Side-chain replacements in a minibinder against a streptococcal exotoxin beta-grasp domain

Target, an exotoxin beta-grasp domain-containing protein from Streptococcus pyogenes: MWHIYIYGGVTNSESNKYYYSLKGNLFIKDEAQTLTLHDIAISTKTVTLQELDYKIRKFLNEKYHIYEFKGKYNFGKVEFSTKDSKSYVFNLFDVELGRTDYDHIFRKYRNNDTIKMEDFSHFDVYLDY

Starting design, an 80-residue minibinder: SMSNLKVEIARLDEDELEVAIRNRETRRLKGLYEVESMAAALRLIKEVLEAESITQVSENRYVITLGDGETIPVEVIDLQ

This is the structural model for those sequences.
């Protein structure tokens, strides 16, 4: 299945046709809370990990202001978990190792790994300061 | 020091731009904002970095001048 990707596997909002609730946990300095992202629009039922990462980061920036200049958060990661216990980790602030040719955190490689949304289990966000 | 920063402005869609403030050497993200136009991006940058001026030096490059005379480069990134 072909996707039209913008910025390393992220689709524009006009092609998004499927809506999901993504459930997970937010840990701020190890204080846990549950988190649900409602009505997350995705272009197909198969999604790149970078698309999930982008949508999580956008939510975190809107609600928790994680990218405010001179703001309090300076360390963080997102972990995505599938129902068969695979996990994938994305750093929120640092450039990922092994991707030195890409210097924008939302511009991933064109050849992004994908998952079926039915296989998604949950996410875990870790923020520290 | 502010002189160890670089700003990148990326166009994600016609009316959706991202302004990223990064450490120049490590590329570590120091700020990220979404704006709806280039004019809004430049206003935001001037406010957030408390810039004295922003000068366009080429089609896709600006220079931010701070009150102490230090400069911060801005690069406009055309992603598609």
């Amino acid at each position: 299945m072909w996707h039209i990707y913008i910025y390393g596997g992220v689709t524009n909002s006009e092609s998004n046709k499927y809506y999901y609730s993504l459930k997970g946990n937010l840990f701020i300095k190890d204080e846990a809370q549950t988190l649900t992202l409602h009505d997350i629009a995705i272009s197909t039922k198969t999604v790149t990990l970078q698309e999930l990462d982008y949508k999580i980061r956008k939510f975190l920036n809107e609600k928790y202001h994680i990218y405010e200049f001179k703001g309090k958060y300076n360390f963080g990661k997102v972990e995505f978990s599938t129902k068969d216990s695979k996990s994938y980790v994305f750093n929120l602030f640092d450039v990922e190792l092994g991707r030195t040719d890409y210097d924008h955190i939302f511009r991933k490689y064109r050849n992004n790994d994908t998952i079926k949304m039915e296989d998604f289990s949950h996410f875990d966000v870790y923020l520290d300061y | 020091s502010m002189s160890n920063l670089k700003v990148e402005i990326a166009r994600l869609d016609e009316d959706e731009l991202e302004v990223a403030i990064r450490n120049r050497e490590t590329r570590r993200l120091k700020g990220l904002y979404e704006v709806e136009s280039m004019a809004a991006a430049l206003r935001l940058i001037k406010e957030v970095l408390e810039a004295e001026s922003i000068t366009q030096v080429s089609e896709n490059r600006y220079v931010i001048t701070l009150g102490d005379g230090e400069t911060i480069p801005v690069e406009v990134i055309d992603l598609q």

The site consists mostly of target loops, including Y67 to K70 and the stretch beginning at F93. In the starting design, binder M2, L5, I21, K30, V48 and L49 gather around target F69, while binder L29 and L32 form backbone hydrogen bonds with target F93 and Y67, respectively. All structures and binding effects are computed predictions, with no experimental measurement behind them. Each variant is made from and compared with the baseline, the best design up to that point.

(1) L12→Y/E18→L is predicted to boost binding. On the binder's first strand, L12 has no lasting target contact, whereas tyrosine reaches target Y5 and I105. On the second strand, E18 lies against target F106, and its leucine replacement meets L97 and I105. The binder repositions, bringing its A10 and A20 against target L97 and letting its R22 hydrogen-bond to the target V95 backbone. It gives up the salt bridge from its R28 to target D94 and the contact of its L32 with target F106. A better hydrophobic match is a plausible cause, though the two replacements are not separated here. This variant becomes the baseline.

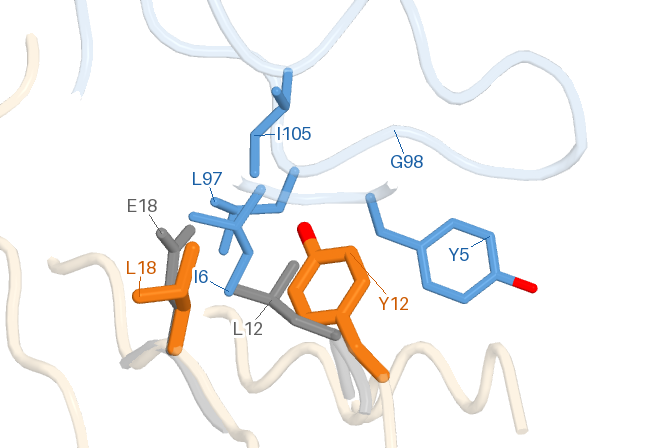
L12→Y/E18→L near target Y5, I6, L97 and I105, with the old binder overlaid on the new pose, old side chains in gray, new ones in orange and target residues in blue. In every panel, a dashed line is a polar contact in that particular model; a bond that most other predictions lack is treated as absent in the text.

(2) With L29→D, the design is expected to be a much weaker binder. This loop leucine nestles among target Y67, F93 and V95, while aspartate leaves them for K70. The binder moves and makes new backbone hydrogen bonds to target F69 and K70, but its A10 loses target L97, its R27 loses a salt bridge to target E96, and its R28 loses the target N74 backbone. A charged group is probably too costly to bury where the leucine sits.

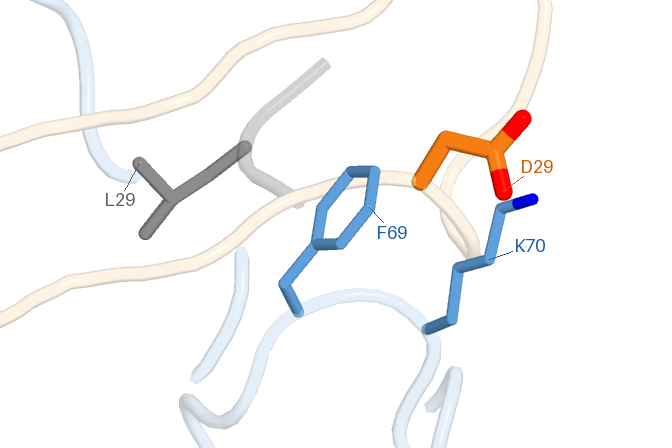
L29→D with target F69 and K70, the old binder superposed on the new pose.

(3) Y12→I is predicted to diminish binding. Isoleucine keeps neither of the tyrosine's contacts with target Y5 and I105. As the binder shifts, its A10 and A20 leave target L97 and its R22 releases the V95 backbone, while contacts with target F106 and D94 return. Because L18 is still present, this partial reversal suggests that the tyrosine's reach helps hold the baseline arrangement.

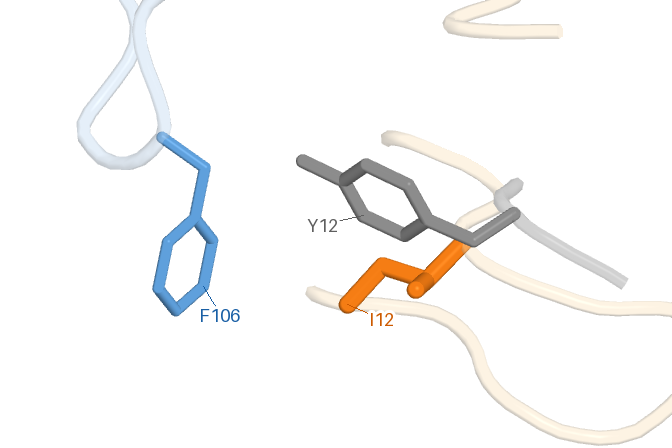
Y12→I with target F106, the old binder superposed on the new pose.

(4) The L79→F variant is expected to be a weaker binder. Near the binder's C-terminus, L79 rests against target G98 and R99. Phenylalanine keeps both and adds L97, so the contacts alone do not account for the decline.

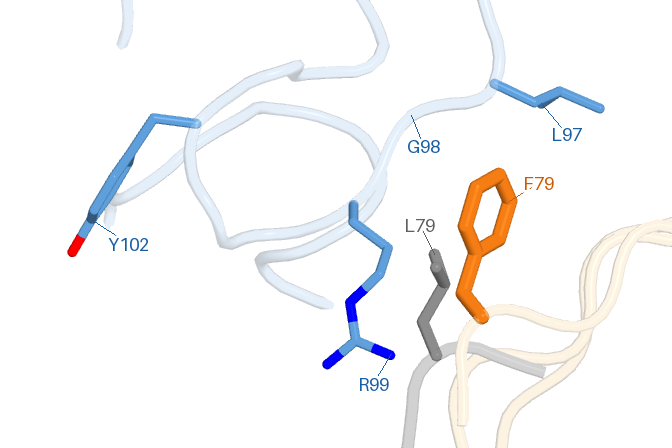
L79→F beside target L97, G98, R99 and Y102.

(5) Binding is predicted to diminish with E16→L. On the second strand, glutamate only grazes target W2 and H3, and leucine is equally peripheral to I4, Y5 and I6. Binder Y12 and L18 gain contact with target F106, but binder A20 loses target L97 and binder L79 loses target R99. This edge position may suit a polar side chain better, since leucine finds little surface to bury against.

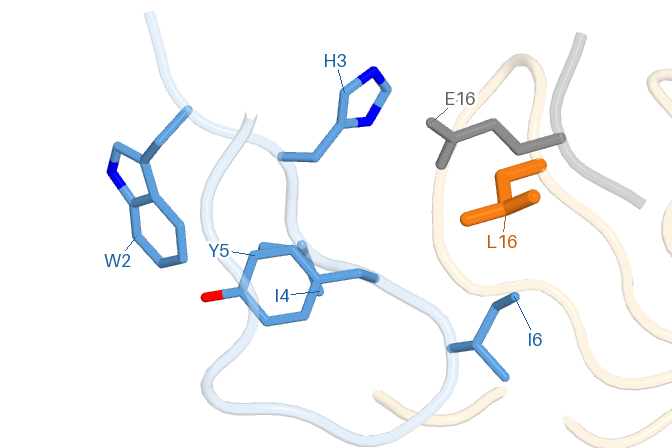
E16→L alongside target residues W2 through I6.

(6) R27→H/L79→W leaves predicted binding about the same. Histidine at loop position 27 gives up the arginine's salt bridge to target E96. Tryptophan retains target G98 and R99 and spreads onto L97, H104 and I105, while binder L32 and I77 gain target V95 and L97, respectively. Gains and losses may cancel, but neither replacement is tested alone. The baseline stays.

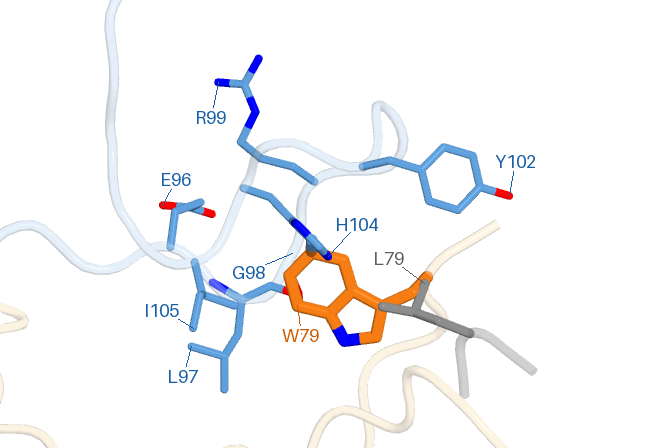
L79→W among target E96 to R99, Y102, H104 and I105.

(7) R22→P is predicted to diminish binding sharply. The baseline arginine reaches from the second strand to hydrogen-bond with the target V95 backbone. With proline, the binder cannot be placed reliably, so no new contacts can be assigned. Proline cannot donate that bond, and its constrained backbone may also distort the strand.

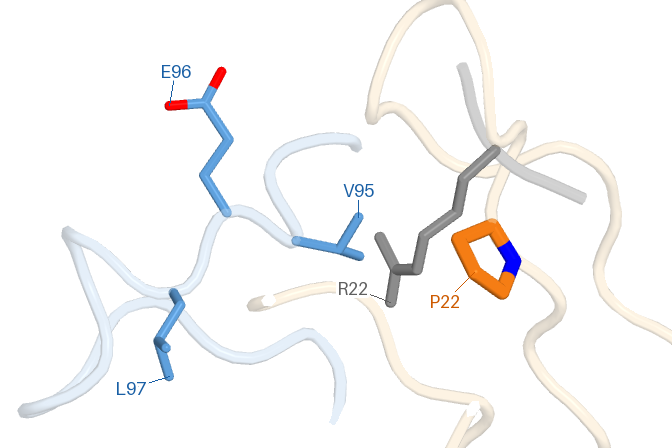
R22→P with target V95, E96 and L97.

(8) The R28→Q variant is expected to be a stronger binder. Both side chains hydrogen-bond from this loop to the target N74 backbone, so the contacts do not explain the gain. One possibility is that a shorter, neutral donor makes the same bond at less cost, given that the arginine no longer pairs with target D94. Q28 joins Y12 and L18 in the new baseline.

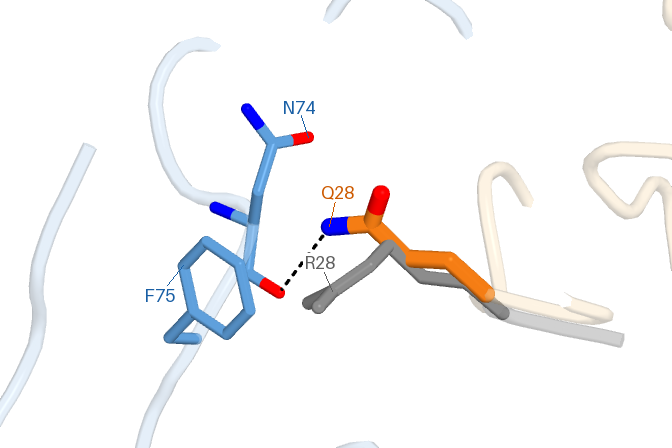
R28→Q next to target N74 and F75.

(9) Y12→L/E16→R is expected to yield a weaker binder. In the current baseline, Y12 lies against target I6, and E16 both touches and hydrogen-bonds to target H3. After the replacements, leucine only skims target Y7 and Y54, and arginine skims V10 and Y54. The binder moves, and its E34 gains a hydrogen bond to target Y54. Losing the tyrosine is unfavorable in variant 3 as well, but the share due to arginine is unknown.

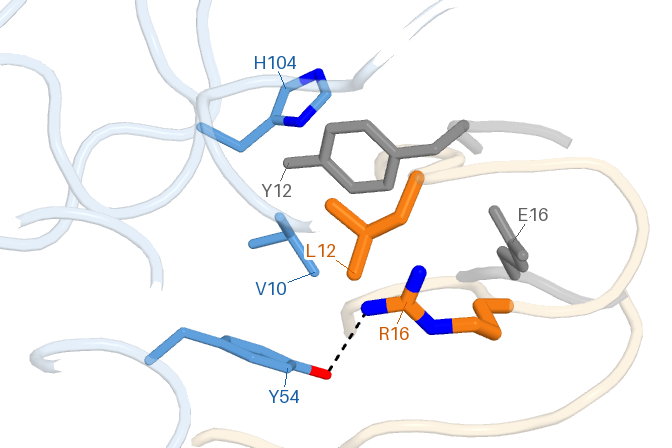
Y12→L/E16→R with target V10, Y54 and H104, the old binder superposed on the new pose.

(10) Little change in binding is predicted for E8→Q/L49→V. On the first strand, glutamine settles against target L97, which glutamate only brushes. In the helix, the shorter valine largely withdraws from target F69. These effects may offset each other, or both may be minor. Neither replacement is kept.

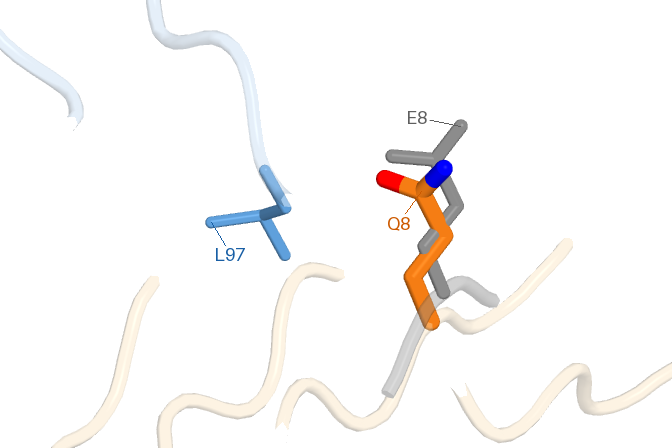
E8→Q beside target L97.

(11) G31→R is expected to make a far weaker binder. This third-strand glycine lies close to target Y67 and F69, touching them only lightly, and the arginine variant has no dependable modelled placement. Neighboring binder L32 forms a backbone hydrogen bond with target Y67, so the chains approach closely and probably leave no room for a long, charged side chain.

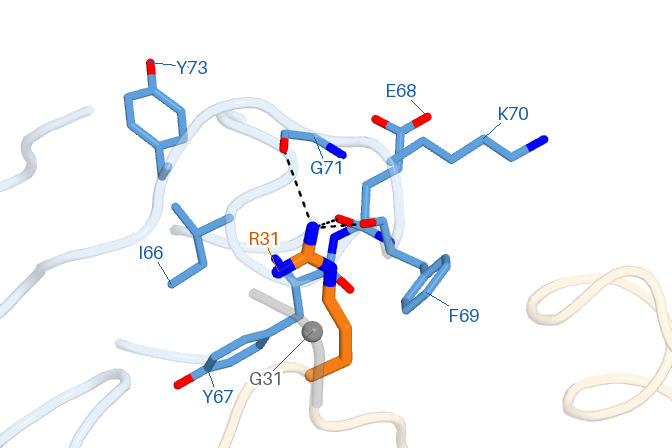
G31→R with target I66 to G71 and Y73.

(12) A large drop in binding is predicted for L18→F/Q28→I. Phenylalanine meets target F106 in place of the leucine's partner, L97. Isoleucine lies against target D94 and cannot reproduce the glutamine's hydrogen bond to the N74 backbone. The binder also shifts, and its Y33 loses both packing and hydrogen bonding with target E68. Extra bulk at 18, the missing donor at 28, or both could be responsible.

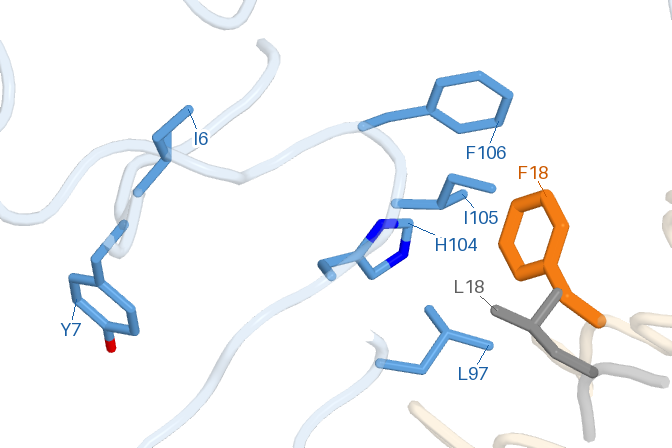
L18→F near target I6, Y7, L97 and H104 to F106.

(13) E16→H is expected to bind about as well as the baseline. Like glutamate, histidine touches target H3 and hydrogen-bonds to it. A polar partner therefore seems sufficient here, with no need for a negative charge. E16 is retained.

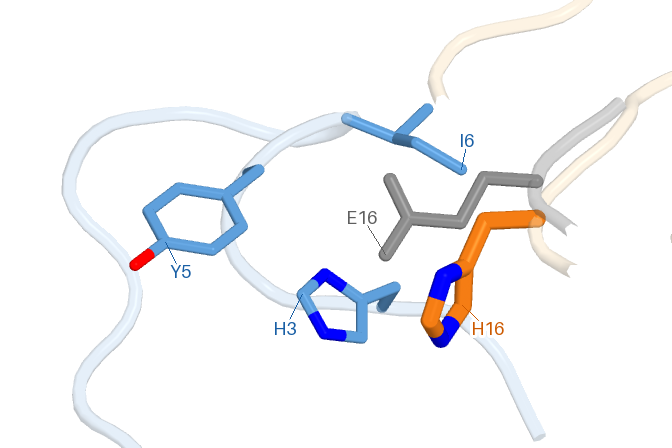
E16→H beside target H3, Y5 and I6.

(14) Predicted binding is essentially unchanged by D15→N. Neither side chain makes a persistent target contact from this loop, which probably explains why removing the charge matters little. D15 stays.

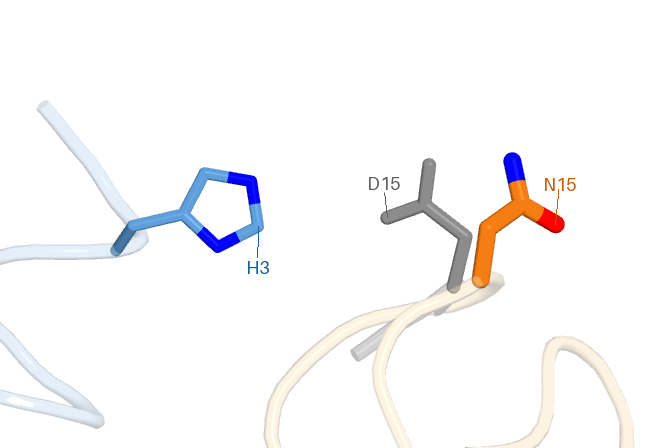
D15→N with target H3.

(15) E36→L has no appreciable predicted effect on binding. Glutamate in this loop does not engage the target, and leucine finds no hydrophobic partner there either. The baseline is unchanged.

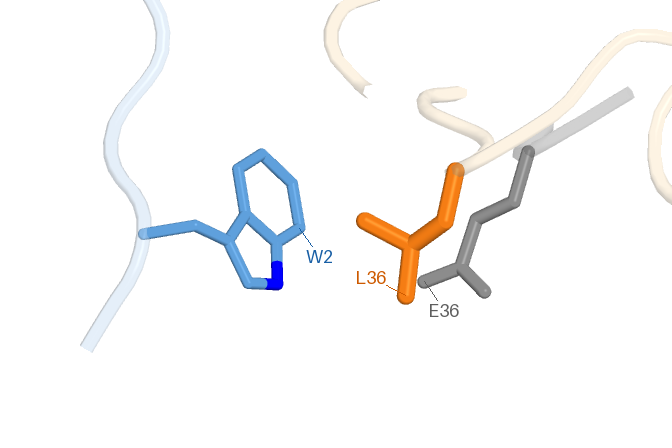
E36→L with target W2.

(16) For E36→Q, expected binding stays level. Glutamine likewise forms no stable target contact. The similar results for charged, hydrophobic and neutral polar side chains suggest that position 36 lies outside the working interface, and glutamate remains.

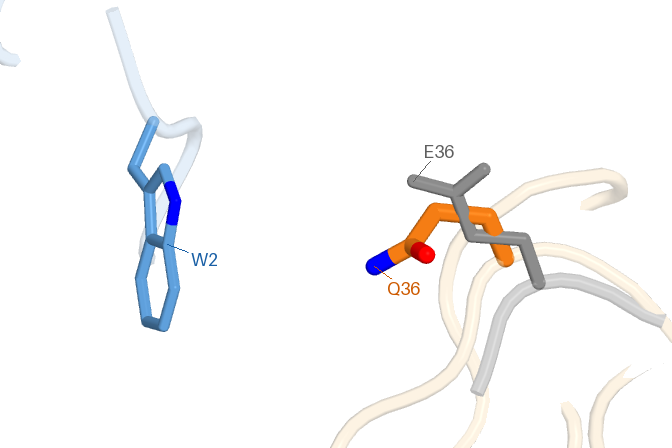
E36→Q with target W2.

(17) R22→L is predicted to diminish binding greatly. Leucine loses the arginine's hydrogen bond to the target V95 backbone and finds no other partner. The binder moves, taking its A10, L18 and A20 off target L97, although its L29 gains a backbone hydrogen bond with target F93 and its I77 meets target H104. Since leucine fits strands well, this result and variant 7 together point to the arginine side chain itself as a likely anchor.

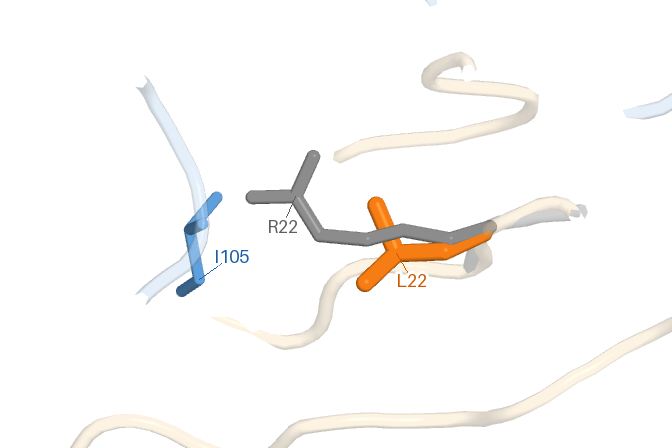
R22→L with target I105, the old binder superposed on the new pose.

The best design overall is variant 8, carrying L12→Y/E18→L/R28→Q. It is expected to be a much stronger binder than the starting design, and its interface is modelled with confidence.

Final sequence: SMSNLKVEIARYDEDELLVAIRNRETRQLKGLYEVESMAAALRLIKEVLEAESITQVSENRYVITLGDGETIPVEVIDLQ

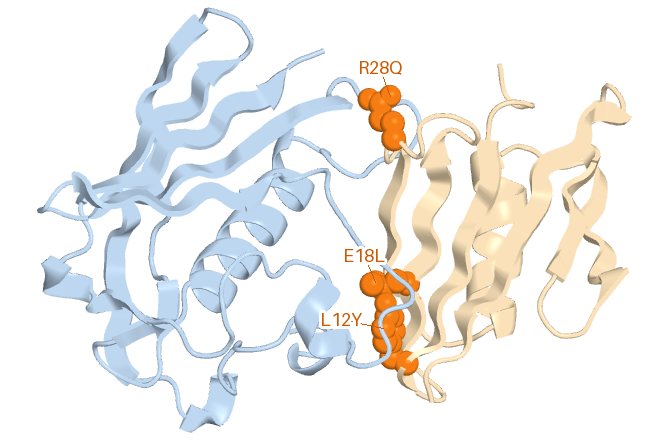
The final complex, with the target in pale blue, the binder in pale orange and side chains that differ from the start as orange spheres.

For this target, the predictions favor a binder that covers exposed hydrophobic side chains and supplies hydrogen bonds to the loop backbone beside them. Binder L29 sits among target Y67, F93 and V95, and binder A10, L18 and A20 cover target L97. Tyrosine is preferred at binder position 12, where it reaches target I6. The favored donors are arginine at 22, for the target V95 backbone, and glutamine at 28, for the N74 backbone. The binder's cluster around target F69 and the hydrogen bonds from its L32 and Y33 to target Y67 through F69 are present in both the starting and final designs, though they are largely untested by replacement.

The predictions also favor keeping glycine at binder position 31 and a polar partner for target H3, glutamate or histidine, at 16. They argue against aspartate at 29, arginine at 31, proline or leucine at 22, isoleucine at 12, leucine at 16, and phenylalanine at 18 combined with isoleucine at 28. Larger aromatics at 79 add contact without a predicted benefit, and positions 15 and 36 tolerate the replacements tried.